Nanobody designs against ribosomal protein bL12

Target, large ribosomal subunit protein bL12: MSVLDLHELVKTLEKKFGVSAAAVAAAPAAGAGVGEAAEEKSLFTVELSSAGEQKIAIIKVVKEILGLGLKEAKDLVDAAPSVIKKDVKKEEAEELKKKIETAGGKVTLK

Starting nanobody: QVQLQESGGGLVQAGGSLRLSCAASGSISSDNTMGWYRQAPGKEREFVATISSDGDTKYADSVKGRFTISRDNAKNTVYLQMNSLKPEDTAVYYCAVKLLIPYRGGYEYAYWGQGTQVTVSS

Predicted complex (target, then binder):
């Protein structure tokens, strides 16, 4: 075990926002804390964090995005925070985020 | 496909406790998230607490420290222990189970119970 300072543990708690605590300590990952923080994720999970006051508009957008029936879209929105799409490329994730936010919702990209 | 049955609601005085239960039956993948939501008259349904099949929990700020969510994975049953109840906790409490649907990019689909009334008198 190379030098592992206490501050790295605190930063792990703070970066829970972007990464669950899935420690991938594969043998080649000795350079932790420098390169990984700089690398962009290639795939994102789009989560509806809140429908806000514009719930009907959000339901319509989600229905259109996913091709769902009205009941299924409403059920997804009512259960926010809910995953809308998993493992999408950054460009699509940003497009979905923009559509939902334009309608008044809140989105978290993970 | 999936059916949810809540129980344990009722009338309780402020400061009291209730324990809600919700059993899920049907075609339920082992990797799921169960939770509780509530809706007071004239208000939007709001998030209360969730627990993943791995045991990870989330709580709304308004209930942290007073409510505890737990689950029995073998029975697909989720529980909500509600302590130090306040009149503002009065609502219909809905159970939900969220399954990851693997097509159209993988989205969470929620199944809902019919709800159980919790009334906290002052």
């Amino acid at each position: 075990m190379s030098v592992l300072d206490l501050h790295e543990l605190v930063k792990t708690l703070e970066k829970k926002f972007g990464v669950s605590a899935a420690a991938v300590a594969a043998a080649p990952a000795a350079g932790a804390g420098v390169g990984e923080a700089a690398e962009e994720k290639s795939l994102f999970t789009v989560e509806l964090s809140s429908a806000g006051e514009q719930k009907i508009a959000i339901i319509k957008v989600v229905k259109e995005i996913l091709g769902l029936g009205l009941k299924e879209a409403k059920d997804l929105v009512d259960a926010a925070p809910s995953v809308i799409k998993k493992d999408v490329k950054k460009e699509e994730a940003e497009e979905l985020k923009k559509k939902i936010e334009t309608a008044g919702g809140k989105v978290t990209l993970k | 496909q999936v059916q949810l049955q809540e129980s344990g609601g009722g009338l309780v005085q402020a400061g009291g406790s209730l324990r809600l239960s919700c059993a899920a039956s049907g075609s339920i993948s082992s990797d799921n998230t169960m939770g509780w939501y509530r809706q007071a008259p004239g208000k939007e349904r709001e998030f209360v607490a969730t627990i993943s099949s791995d045991g990870d929990t989330k709580y709304a700020d308004s209930v942290k420290g007073r409510f505890t969510i737990s689950r029995d994975n073998a029975k697909n049953t989720v529980y909500l222990q509600m302590n130090s109840l306040k009149p503002e906790d009065t609502a219909v409490y809905y159970c939900a189970v969220k399954l990851l649907i693997p097509y159209r990019g993988g989205y969470e689909y929620a199944y809902w119970g019919q709800g159980t009334q919790v009334t906290v008198s002052s």

The site spans a helical face of the target, including Leu76 and Ala79, and a strand running through Val83 to Lys86. The nanobody meets it with CDR3 and with framework residues such as Tyr37, Phe47 and Trp112. Numbering is sequential along each chain, rather than by an antibody scheme.

All structures here are modeled, so every effect on binding is a prediction, not a measurement. Each design changes the template, meaning the best nanobody so far.

1. Q: What is the call on K98S+L100E: keep, cut or indifferent? A: Cut; predicted binding worsens greatly. In the template's CDR3, Lys98 hydrogen-bonds to the backbone of target Ala79 and Pro81, while Leu100 rests against target Lys86. Serine is probably too short for those bonds, and glutamate offers less nonpolar surface. The design finds no reliable pose, and either change could be responsible.

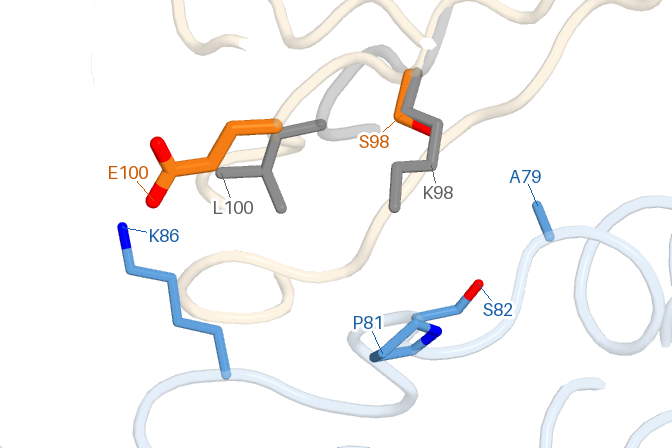
K98S+L100E overlaid on the template's pose near target Ala79, Pro81 and Lys86, with old side chains gray, new ones orange and target residues blue. Here and below, any dashes link polar atoms that lie close in one sampled model; the discussion ignores those that don't recur across predictions.

2. Q: Does K98W+L100T improve or worsen binding? A: It worsens predicted binding sharply. Tryptophan replaces the slender, charged Lys98 with a rigid ring, and threonine has less reach than Leu100 toward target Lys86. Both could disturb the fit, but the model settles on no arrangement that would show how.

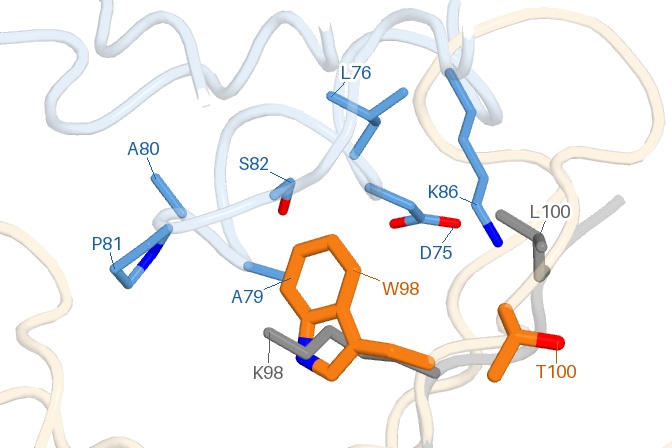
K98W+L100T overlaid on the template's pose near target Ala79, Pro81 and Lys86.

3. Q: Does Y107D+E108D make a better or a worse binder? A: A far worse one, by prediction. CDR3's Tyr107 covers target Leu66, Leu68, Leu76 and Ile84, and Glu108 pairs backbones with target Val83. No dependable pose remains. Burying aspartate against that greasy patch is likely costly, and aspartate also tends to suit strand pairing poorly.

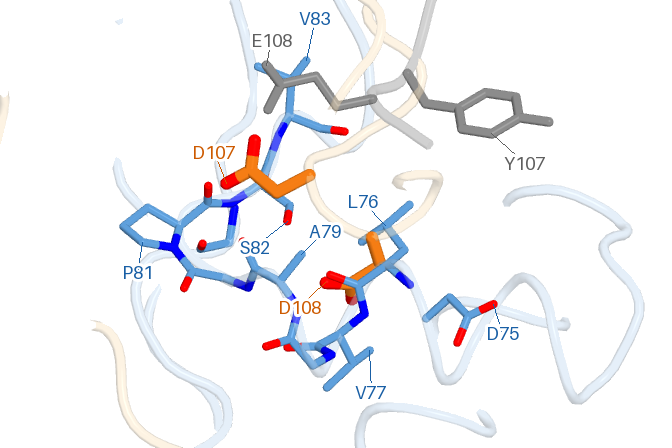
Y107D+E108D overlaid on the template's pose near target Leu76 and Val83.

4. Q: Keep, cut or indifferent on R104I+E108F? A: Cut; modeled binding worsens. CDR3's Arg104 hydrogen-bonds to the backbone of target Leu66 and Gly67, and Glu108 to that of target Val83. Neither new side chain can form hydrogen bonds, though the uncertain pose leaves the real cause open.

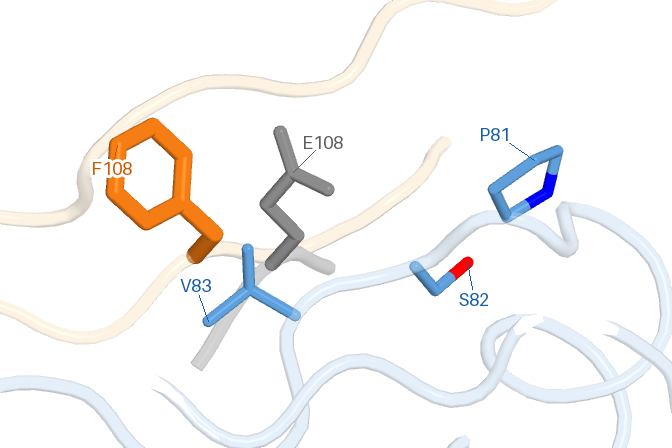
E108F overlaid on the template's pose near target Pro81, Ser82 and Val83.

5. Q: Can you tell whether K98W+R104Q helps or hurts? A: It is predicted to hurt badly, with no convincing pose. The change removes Lys98's amine from beside target Ala79 and Pro81, and shortens Arg104 near target Leu66. Every replacement of Lys98 so far accompanies a large drop, suggesting that it is an anchor, although none comes alone.

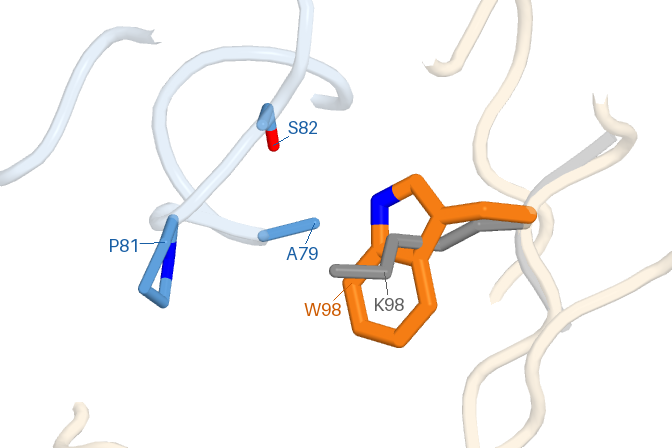
K98W overlaid on the template's pose near target Ala79, Pro81 and Ser82.

6. Q: Is the binder better or worse with E108M? A: Worse, in the model, and its placement becomes uncertain. Glu108 lies against target Val83 and hydrogen-bonds to its backbone. Methionine is similarly long but nonpolar, so the loss may reflect a missing polar contact. Nonpolar character alone is evidently not enough here.

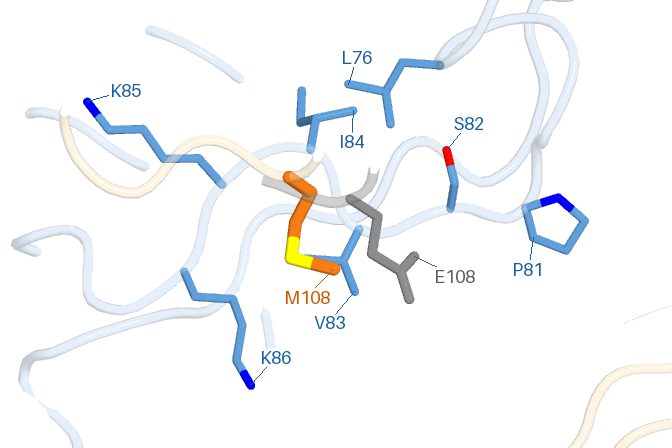
E108M near target Leu76, Val83 and Ile84.

7. Q: What is the verdict on K58R+R104G? A: Keep; predicted binding improves, and this becomes the template. In CDR2, Lys58 sits near the like charge of target Lys110. Arg58 does too, but it adds a salt bridge to target Glu47 and leans on target Pro81. Gly104 gives up the bonds to target Leu66 and Gly67 and only grazes target Lys85. Arg58's new contacts are a plausible source of the gain, though glycine's flexibility may contribute.

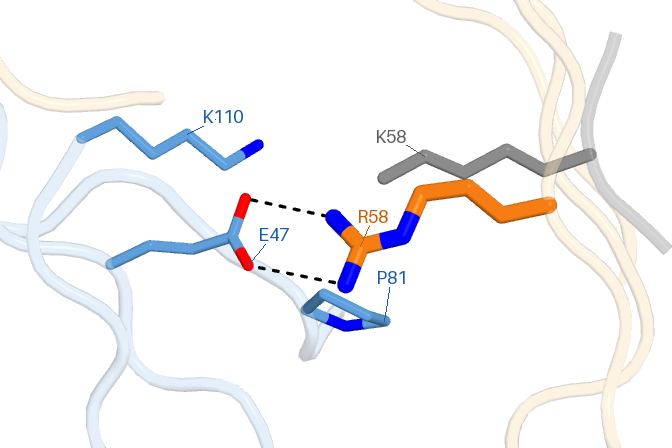
K58R with target Glu47, Pro81 and Lys110.

8. Q: Does Y109R improve or worsen binding? A: It improves computed binding and joins the template. CDR3's Tyr109 lies against target Glu72, whereas Arg109 holds no persistent contact in this model. A positive charge near that acidic helix could help, but the contacts do not explain the gain.

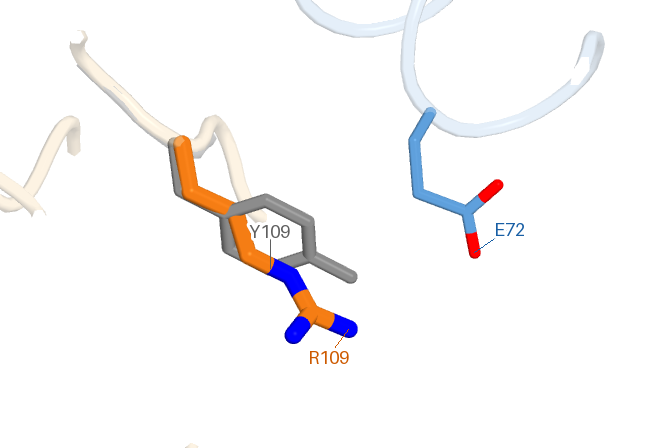
Y109R with target Glu72.

9. Q: Would Y107M make a better or a worse binder? A: Neither; predicted binding stays comparable, and the template keeps tyrosine. Met107 still covers target Leu68, Leu76 and Ile84 but loses Leu66. The binder's Tyr103 gains bonds to the backbone of target Leu66 and Gly67, while Gly105 loses its bond to target Lys86 and Trp112 its packing against target Asp75. The patch apparently does not require an aromatic ring.

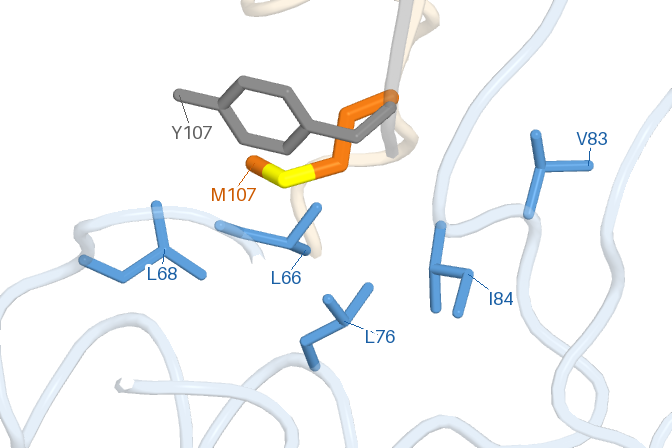
Y107M with target Leu66, Leu68, Leu76 and Ile84.

10. Q: Keep, cut or indifferent on Y103R+E108Q? A: Keep; modeled binding improves, giving a new template. CDR3 position 103 has no lasting target contact before or after, and Gln108 retains glutamate's hydrogen bonds and packing with target Val83. The contacts therefore offer no explanation. Both changes make the loop more positive, which may suit the target's nearby acidic residues.

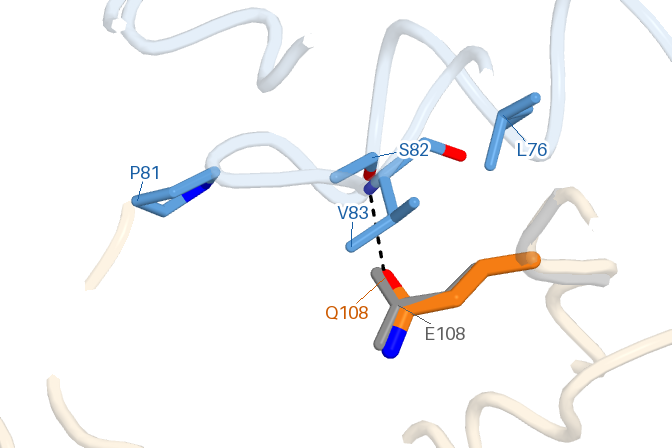
E108Q with target Leu76, Pro81, Ser82 and Val83.

11. Q: Does G106N+R109G help or hurt binding? A: It hurts predicted binding severely, leaving no trustworthy pose. In this template, CDR3's Gly106 pairs backbones with target Lys86, and Arg109 now forms a salt bridge with target Glu72. Glycine cannot make that bridge, and asparagine may strain a loop shape that needs glycine at 106.

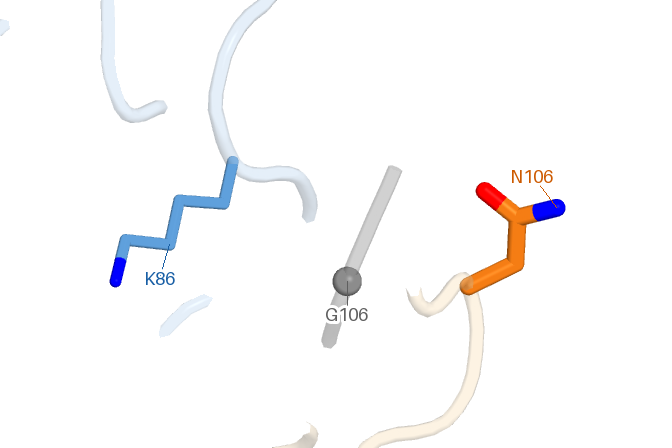
G106N overlaid on the template's pose near target Lys86.

12. Q: Is G105M+A110T a turn for the better or the worse? A: For the worse, by prediction. In CDR3, Met105 only brushes the target around Lys86, much as glycine does, and position 110 shifts from target Asp75 to Ala79. The binder's Asp31 gains a salt bridge to target Lys86, but Trp112 loses its hold on target Asp75 and Lys98 its packing against target Ala79. The larger threonine may displace these neighbors.

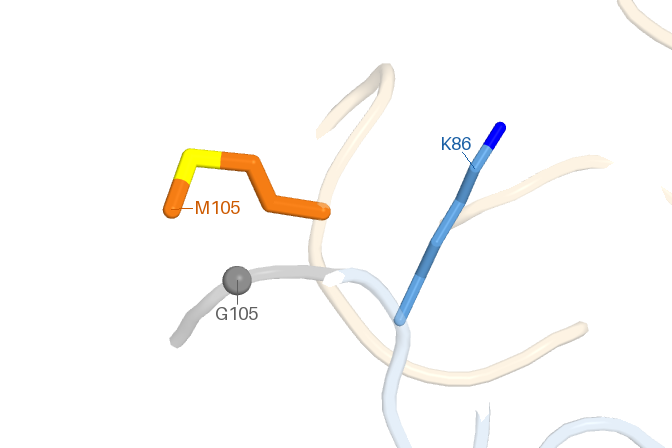
G105M with target Lys86.

13. Q: What is the call on R58D+G106V? A: Cut; computed binding falls steeply, and the pose is unresolved. Aspartate might suit target Lys110, but it swaps Arg58's salt bridge with target Glu47 for likely repulsion. Branched valine may also hinder the backbone bond that Gly106 makes with target Lys86.

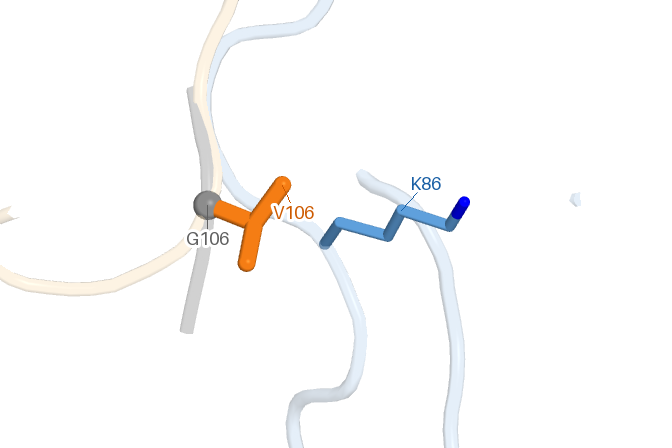
G106V with target Lys86.

14. Q: Does Y107V+Q108I improve or worsen binding? A: It improves predicted binding and becomes the template. Val107 keeps target Leu66 and Leu68, trading Ile84 for Lys85. Ile108 packs against target Leu76, Val83 and Ile84, and its backbone partner shifts from Val83 to Ile84. The binder's Asp31 also gains a salt bridge to target Lys86. Both new residues favor strand shapes, and the smaller valine may make room for isoleucine, which could explain the contrast with methionine at 108.

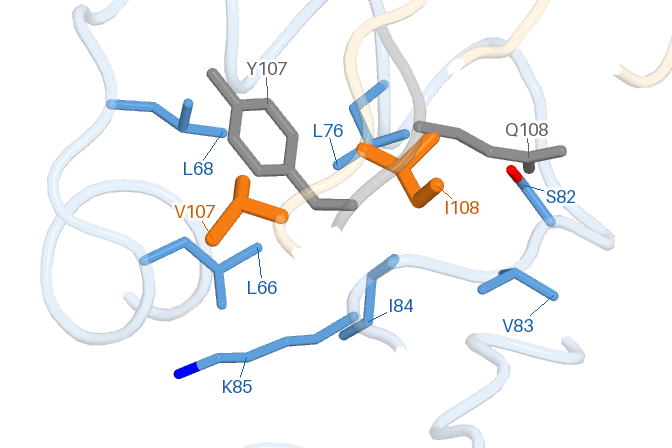
Y107V+Q108I with target Leu66, Leu68, Leu76, Val83, Ile84 and Lys85.

15. Q: Does G106S+A110V yield a better or a worse binder? A: A much worse one, in the model. Ser106 preserves the backbone bond to target Lys86, and Val110 extends alanine's contact with target Leu76 to Asp75 and Ala79. However, Lys98 loses its packing on target Ala79 and its bond to Pro81, gaining a bond to Ser82, while Val107 leaves target Leu66. The added bulk seems to push established contacts out of place.

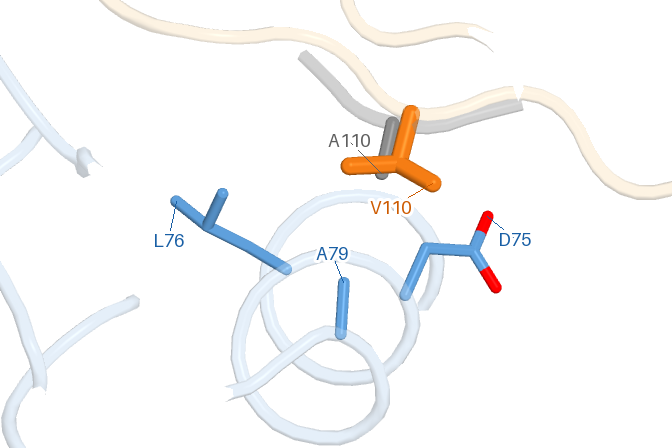
A110V with target Asp75, Leu76 and Ala79.

16. Q: Keep, cut or indifferent on V107Y+I108A? A: Cut; predicted binding worsens greatly. Tyr107 keeps only target Leu66, losing Leu68 and Lys85. Ala108 still touches target Leu76 and Ile84 but loses Val83 and the backbone bond to Ile84, and Gly106 lets go of target Lys86. Since earlier templates carry Tyr107, shrinking 108 is the likelier cause, though the changes are not separated.

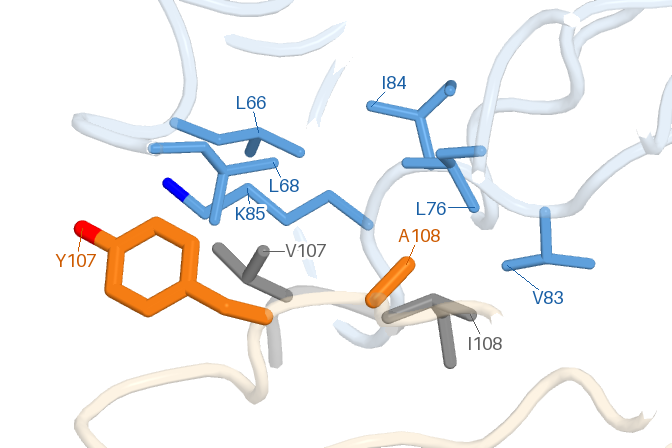
V107Y+I108A with target Leu66, Leu68, Leu76, Val83, Ile84 and Lys85.

The best overall is design 14, which carries K58R+Y103R+R104G+Y107V+E108I+Y109R. It has a confidently modeled interface and is predicted to bind far better than the start.

Final nanobody: QVQLQESGGGLVQAGGSLRLSCAASGSISSDNTMGWYRQAPGKEREFVATISSDGDTRYADSVKGRFTISRDNAKNTVYLQMNSLKPEDTAVYYCAVKLLIPRGGGVIRAYWGQGTQVTVSS

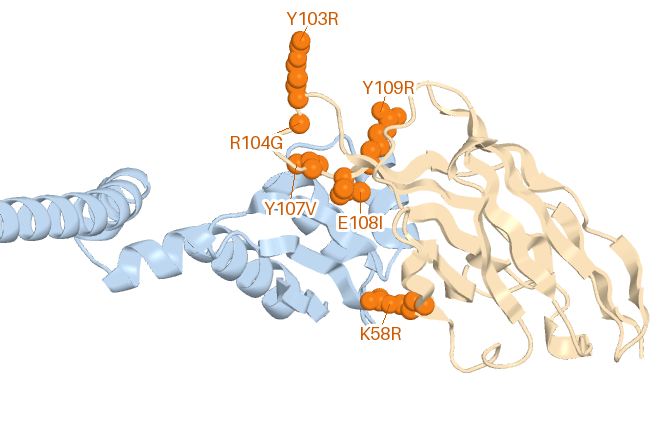
The final complex, with the target pale blue, the nanobody pale orange and side chains that differ from the start as orange spheres.

The predictions favor a CDR3 that pairs backbones with the target's strand and covers the nonpolar patch beside it. Gly106 and Ile108 bond to target Lys86 and Ile84, while the branched pair Val107 and Ile108 covers target Leu66, Leu68, Leu76 and Val83. Lys98's long, charged side chain reaches the backbone of target Ala79 and Pro81, with framework Tyr37, Phe47 and Trp112 packing around that region. At the edges, the models favor complementary charges: Arg58 for target Glu47, Arg109 for target Glu72 and Asp31 for target Lys86.

The predictions argue against replacing Lys98 or Leu100, adding a side chain at 106, enlarging Ala110, placing aspartate at 58, 107 or 108, or using alanine, methionine or phenylalanine at 108. Apart from the methionine, these cautions rest on paired changes, so each is an inference.